Nanobody design against Brevibacillus FliW

The target was FliW, a flagellar assembly factor from Brevibacillus. The site combined a short helical segment, neighbouring strands and their surrounding loops.

Target sequence: MMYQQEKMGKLYIVEGMIGFSNLHEYQLVQENPEMPFLSLQSLEEQGISFWVVDPFLFFKDYEFDLPRSVREALEITEESQVVILSVMTIRGKDQITVNLKSPLVINVENRKATQFILQGDHYNLRQPLLLQKEKPVTK

Starting nanobody (VHH): DVQLVESGGGLVQPGGSLRLSCAASESIARISPVAWYRQGPGEQRELVAVINFLGMTLYADSVKGRFTISRDNAKNMVYLLMSNLRPEDTAVYYCNRYRGSPWGQGTQVTVSS

Here is the predicted structure of the unmutated complex.
């Protein structure tokens, strides 16, 4: 019994993930508790899933404002608990990239989420990630 | 400004346990994660553990398997359960939210035989 999957709750992704707009119901699953990423699995179509990570664990300068449309769609207020996840592509131990341009925003309390595309050229669709060297920096 | 307040430190024997608490004086930031750091005598402050609102965690290698970070979302609290403590864990422990809340006063943990 080396690993146990843990369910991290269900999400309703309002307009679906990019490229999968007709799929709304997903489950977050921790397939490997020793790794800092989750599986976002469609509950509507077998075989559709995404690796996701909290980008703020690795990219300390990552920041953006939530557009009003996102805040309204997810019913986000000043008291809301919000999590950001980014799609991660794993090709091998040293070939990991993170989509920082299209964050998935989650209202933890009502479990609604939306993926949206940041404007401008500040953030990369395929930002390299080196897991063994990416740590939060303190002052 | 949201201020994070550390508590739960103390003097313990090697092999002992402590649970540290991190509480916001006001509403905590909506976008996490929250981290525990420590600073030993004459040392730089170092990351110990990180947790976000969903419970995703990251640990420094030096504490993996001995420390557990957890979060109570209803109480807006973050905890650090420290087990099997060693003298090298002696430090002032701080909690901080992502992107630089001001540092609190910290809570002293002293592990001494």
């Amino acid at each position: 019994m080396m690993y146990q999957q843990e369910k991290m709750g269900k999400l309703y992704i309002v307009e679906g993930m990019i490229g999968f707009s007709n799929l709304h119901e997903y489950q977050l699953v921790q397939e490997n508790p020793e790794m800092p990423f989750l599986s976002l699995q469609s509950l509507e179509e077998q075989g559709i899933s995404f690796w996701v990570v909290d980008p703020f664990l690795f990219f300390k300068d990552y920041e953006f404002d939530l557009p009003r449309s996102v805040r309204e769609a997810l019913e986000i207020t000043e008291e809301s608990q919000v999590v950001i996840l980014s799609v991660m592509t794993i090709r091998g131990k040293d070939q990991i990239t993170v989509n920082l341009k299209s964050p998935l925003v989650i209202n933890v309390e009502n479990r609604k989420a939306t993926q949206f595309i940041l404007q401008g050229d500040h953030y990369n669709l395929r930002q390299p990630l080196l897991l063994q060297k990416e740590k939060p920096v303190t002052k | 400004d949201v201020q994070l307040v550390e508590s739960g430190g103390g003097l313990v024997q090697p092999g002992g346990s402590l649970r540290l608490s991190c509480a916001a004086s006001e509403s905590i930031a909506r976008i996490s994660p929250v981290a525990w750091y420590r600073q030993g005598p004459g040392e730089q402050r170092e990351l110990v553990a990180v947790i976000n609102f969903l419970g995703m965690t990251l640990y420094a290698d030096s504490v993996k398997g001995r420390f557990t970070i957890s979060r109570d979302n209803a109480k807006n609290m973050v905890y650090l359960l420290m087990s099997n403590l060693r003298p090298e864990d002696t430090a002032v422990y701080y909690c901080n939210r992502y992107r630089g809340s001001p540092w609190g006063q910290g809570t002293q943990v002293t592990v001494s035989s």

Numbering runs sequentially along each chain rather than following an antibody scheme. All structures and effects were computed, and none was confirmed by experiment.

At the start, binder I31, P33 and V50 lay against target F56 and L57 in the helix, and binder N52 hydrogen-bonded to target D54. Binder F53, L54 and M56 in CDR2 covered the strands, while Y98 and R99 in CDR3 reached the target loop from K60 to E63. All mutations were in the binder, each made on the running best, initially the starting design.

N52F/Y98H made predicted binding much weaker. Phenylalanine could not replace the hydrogen bond from binder N52 to target D54, and histidine displaced a tyrosine that had bonded to the backbone of target F59, K60 and Y62. The variant could not be placed reliably, and neither mutation could be blamed separately.

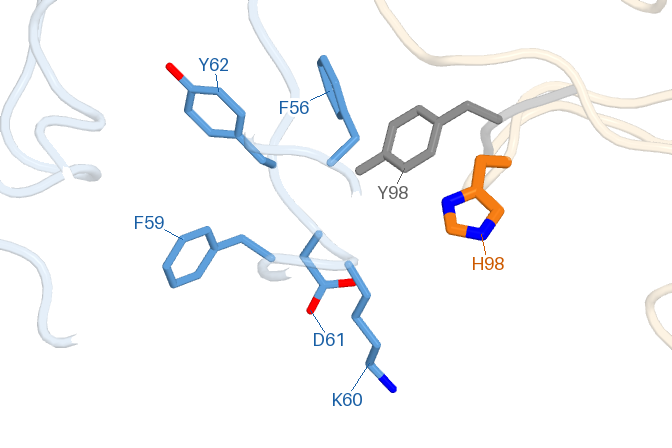
Y98H near target F56, K60 and Y62, with the old side chain gray, the new one orange and target residues blue. These views use one predicted model apiece and draw its polar contacts as dashes; only those that persist from model to model count as bonds in the text.

L58Y/R99F was also predicted to bind much more weakly. Binder L58 had no consistent contact, but R99 had formed salt bridges with target D61 and E63. Losing that charge pairing was a plausible cause, although the new pose was uncertain.

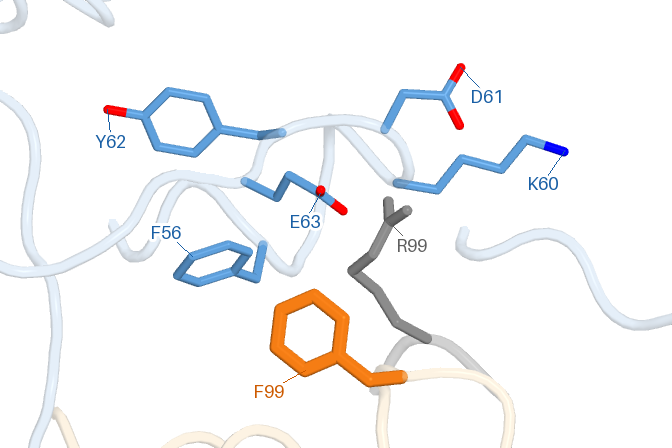
R99F overlaid on the earlier pose, near target D61 and E63.

With L54I, predicted binding was weaker. The leucine had rested against target V83, and isoleucine keeps its hydrophobicity while branching closer to the backbone. No dependable pose emerged to explain the loss.

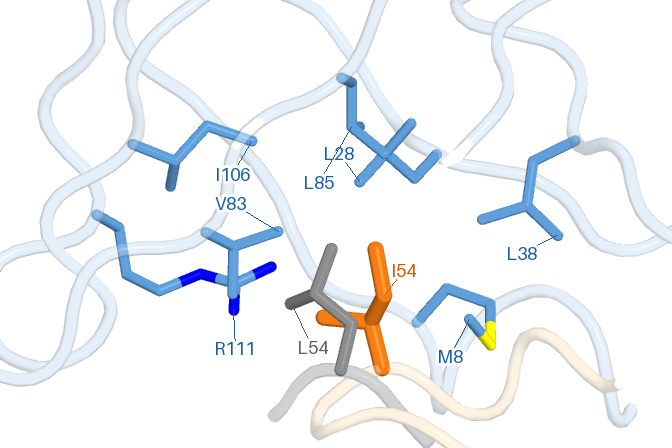
L54I among target L38, V83 and L85.

L54R/T57D gave much weaker predicted binding. Arginine put a charge where leucine had met the nonpolar target V83, and aspartate added another where threonine had only grazed target P36. Either charge may have been costly to bury, but their contacts were unresolved.

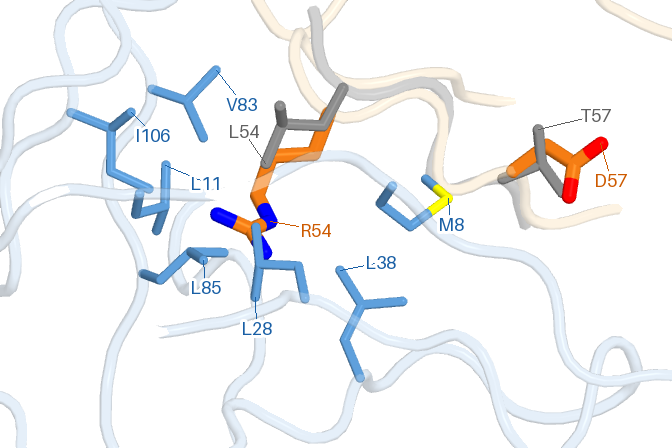
L54R/T57D overlaid on the earlier pose, with target L38, V83 and L85.

V50A/N52M/G55R/R99L was predicted to bind far more weakly. It shortened the side chain against target L57 and removed the polar partners of target D54, D61 and E63. With no reliable pose, these possible costs could not be separated.

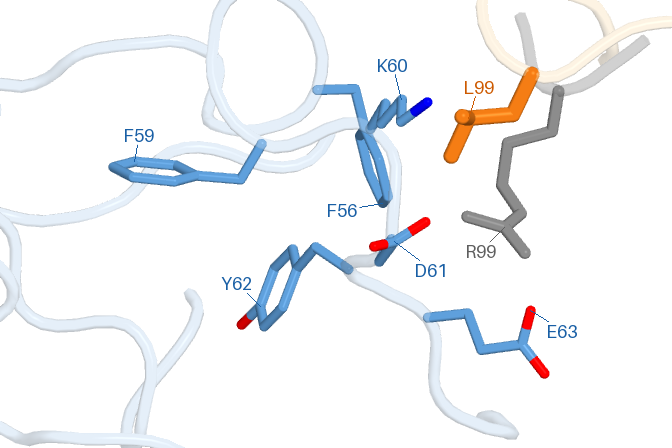
R99L overlaid on the earlier pose, beside target K60, D61 and E63.

R99F alone made predicted binding much weaker. An aromatic ring offers neither the arginine's salt bridges nor its hydrogen bond to the backbone of target K60. Although the variant's placement was uncertain, this isolated change suggested that the acidic loop favored a positive partner.

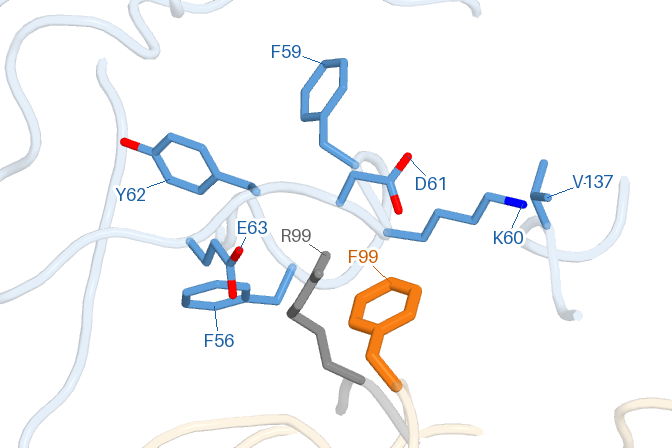
R99F with target K60, D61, Y62 and E63.

For R30M/I31L/G55N/R99Y, predicted binding was again much weaker. Binder R30 had lain against target E78 and S80, and binder I31 against target F56 and I84. The new contacts were unclear, but losing the charge at binder position 99 may have been enough.

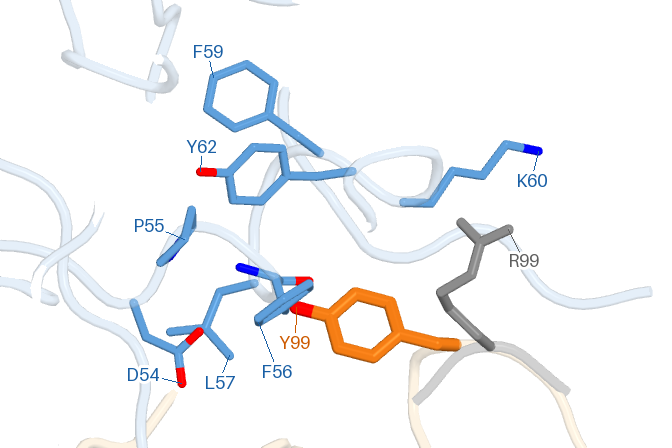
R99Y overlaid on the earlier pose, near target F56, K60 and Y62.

Y98V was predicted to bind more tightly and became the running best. The tyrosine had contacted target F56 and K60 and hydrogen-bonded to the nearby backbone, whereas valine only brushed target F56. The contacts did not explain the gain, though a smaller residue may have eased crowding.

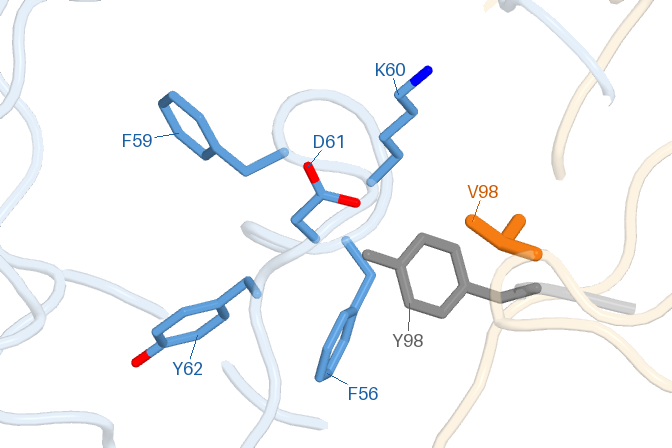
Y98V beside target F56, F59, K60 and Y62.

Adding P33D made predicted binding much weaker. The CDR1 proline had sat against target F56 and L57, and the variant had no trustworthy pose. A carboxylate probably suited that hydrophobic patch poorly, and the loop may also have needed proline's rigidity.

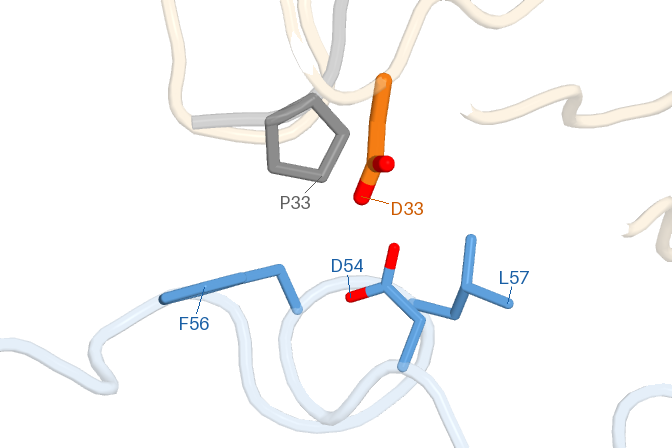
P33D with target D54, F56 and L57.

F53I/L54I gave stronger predicted binding and was carried forward. The pose shifted, with binder I53 retaining target Q81 and adding V83, while binder I54 kept the leucine's contacts with target V83 and V108. Since L54I alone had been unfavorable in the starting design, its effect probably depended on the surrounding residues or the pose.

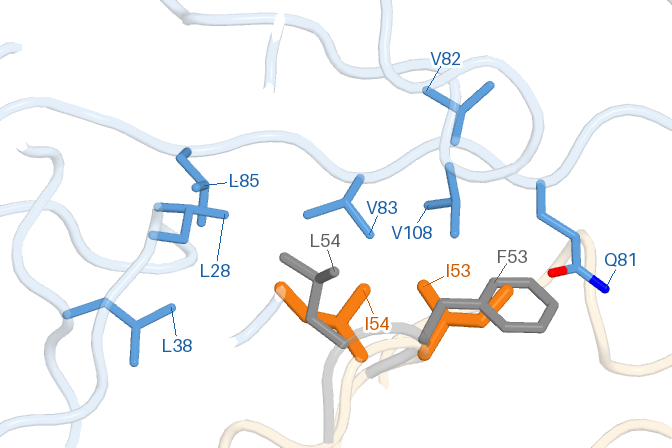
F53I/L54I with target Q81, V83 and V108.

R30Q/P33R/N52D/T57Y was predicted to bind much more weakly. It could not be positioned with confidence, but in the earlier pose it would have put a charge against target F56 and L57 and an acid beside target D54. Both were plausible penalties.

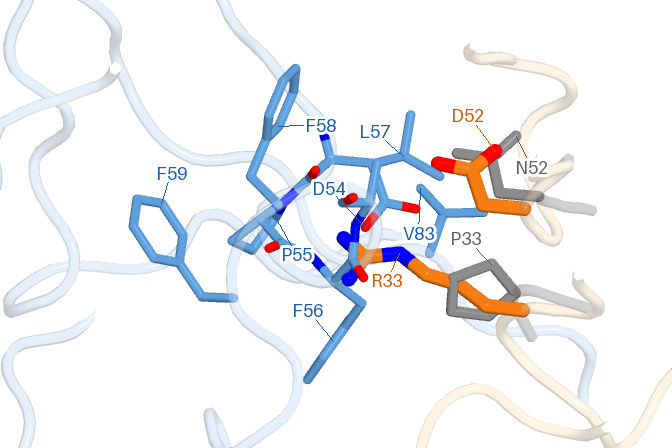
P33R/N52D overlaid on the earlier pose, with target D54, F56 and L57.

With R30S/I31W/S32I/R99K, predicted binding was stronger, and all four mutations joined the running best. Binder I31 had by then lost consistent contact, whereas tryptophan lay against target F56, V82 and I84 and made a main-chain hydrogen bond with V82. Binder position 30 traded a bond to the backbone of target E78 for one to V82, and binder I32 lightly touched target F56. Binder K99 kept the positive charge and formed a salt bridge with target E63. Filling the hydrophobic patch may have outweighed contacts lost at binder A29, L58 and V98, but no mutation was tested separately.

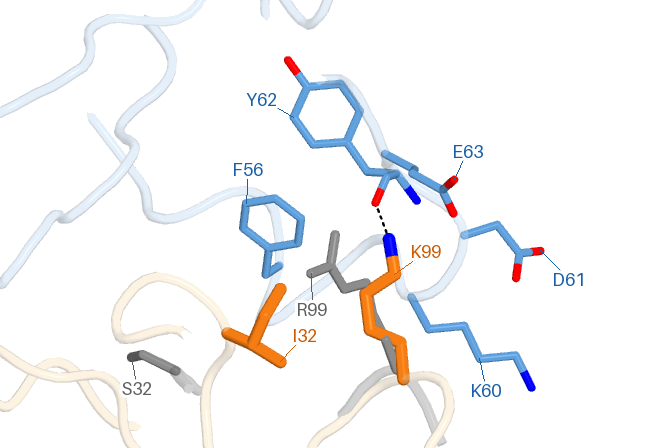
S32I/R99K near target F56, Y62 and E63.

P33Y/V50I/L58E/V98L made predicted binding far weaker. It enlarged two residues already against the target helix and charged binder position 58, which now met target P36 and F58. Crowding or a buried charge could have been responsible, though no reliable pose showed which.

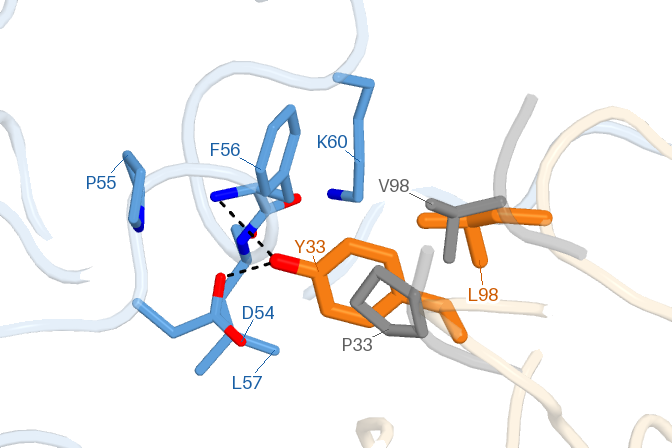
P33Y/V98L with target F56, L57 and K60.

V50E/M56T was likewise predicted to bind much more weakly. Binder V50 had contacted target L57, and binder M56 had reached among target F37, L38, V53, D54 and L85. The new arrangement was uncertain, but glutamate and the short threonine seemed poor matches for these largely nonpolar surfaces.

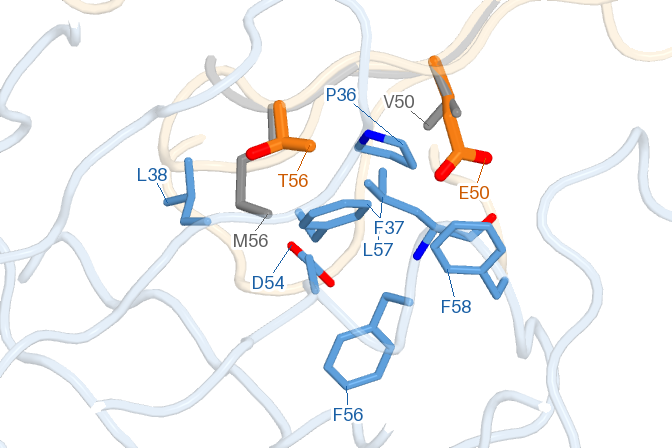
V50E/M56T overlaid on the earlier pose, with target F37, L38 and L57.

Predicted binding was much weaker for N52Y/M56W. Bulky rings replaced both the compact partner of target D54 and the flexible methionine beside it. They may not have fitted, although the variant's contacts could not be established.

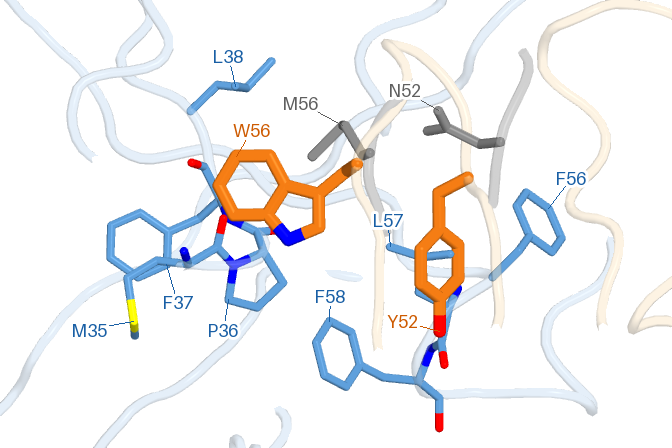
N52Y/M56W overlaid on the earlier pose, near target F37, L38 and L57.

S30L was predicted to bind more weakly. Serine had contacted target Q81 and hydrogen-bonded to the backbone of target V82, whereas leucine merely grazed V82. This strand edge appeared to prefer a small polar side chain.

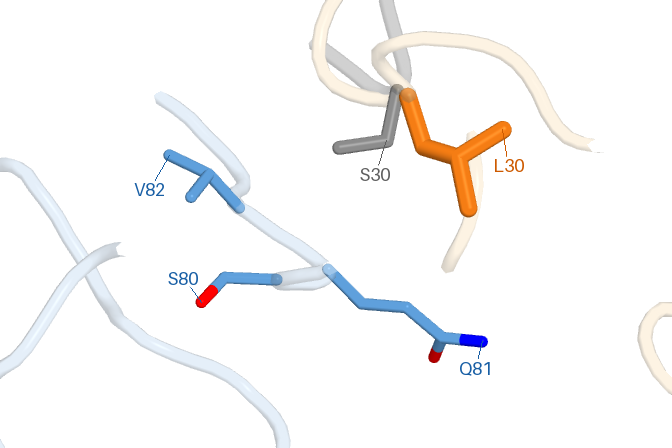
S30L beside target S80, Q81 and V82.

M56N gave much weaker predicted binding. The binder shifted, and the methionine's close packing gave way to glancing contacts with target K7, Q30, P36, L38 and L57. Consistent with the threonine and tryptophan variants, this suggested a pocket suited to a long, flexible, nonpolar chain.

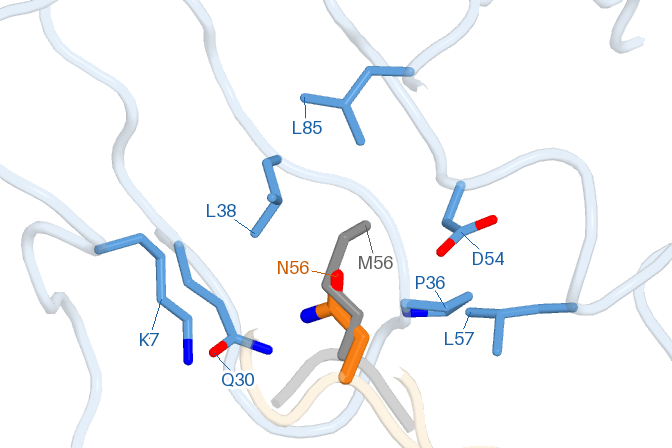
M56N with target P36, L38, D54 and L85.

V98S/S101G was predicted to bind more tightly and was kept. Serine, like valine, only skimmed target F56, and binder position 101 had no consistent contact before or after. The contacts left the gain unexplained, though CDR3 flexibility may have changed.

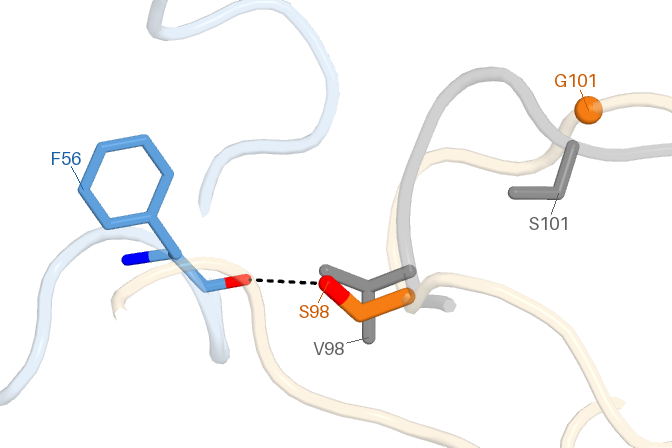
V98S/S101G with target F56.

The overall best design carried R30S/I31W/S32I/F53I/L54I/Y98S/R99K/S101G. It was predicted to bind much more tightly than the start, with a confidently modelled interface.

Final sequence: DVQLVESGGGLVQPGGSLRLSCAASESIASWIPVAWYRQGPGEQRELVAVINIIGMTLYADSVKGRFTISRDNAKNMVYLLMSNLRPEDTAVYYCNRSKGGPWGQGTQVTVSS

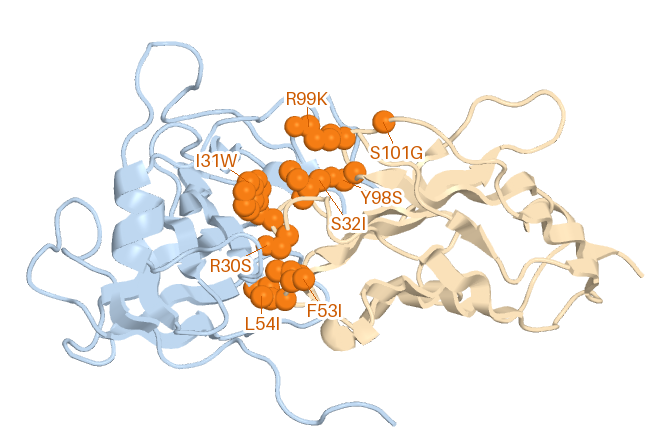
The final complex, with the target pale blue, the binder pale orange and side chains that differ from the start as orange spheres.

The predictions favored a hydrophobic core supplied by CDR1 and CDR2. Binder W31 provided a large aromatic surface against target F56, L66, V82 and I84, while the smaller nonpolar I32, P33 and V50 of the binder covered the target helix. Binder M56 reached among target L38, V53 and L85, flanked by aliphatic residues at binder positions 53, 54 and 58. Single mutations supported binder P33 and M56 directly, whereas W31 and the isoleucines were favored only in combinations.

Around that core, the predictions favored a small hydrogen-bonding residue at binder position 30 for the backbone of target S80 and V82, asparagine at binder position 52 for target D54, and lysine or arginine at binder position 99 for target E63. Binder position 98 fared best when small. They disfavored removing the positive charge at binder position 99, making position 56 short and polar, and placing charges against target F56 and L57. Bulky rings at binder positions 33, 52 and 56 also looked best avoided, though that evidence came only from combined mutations.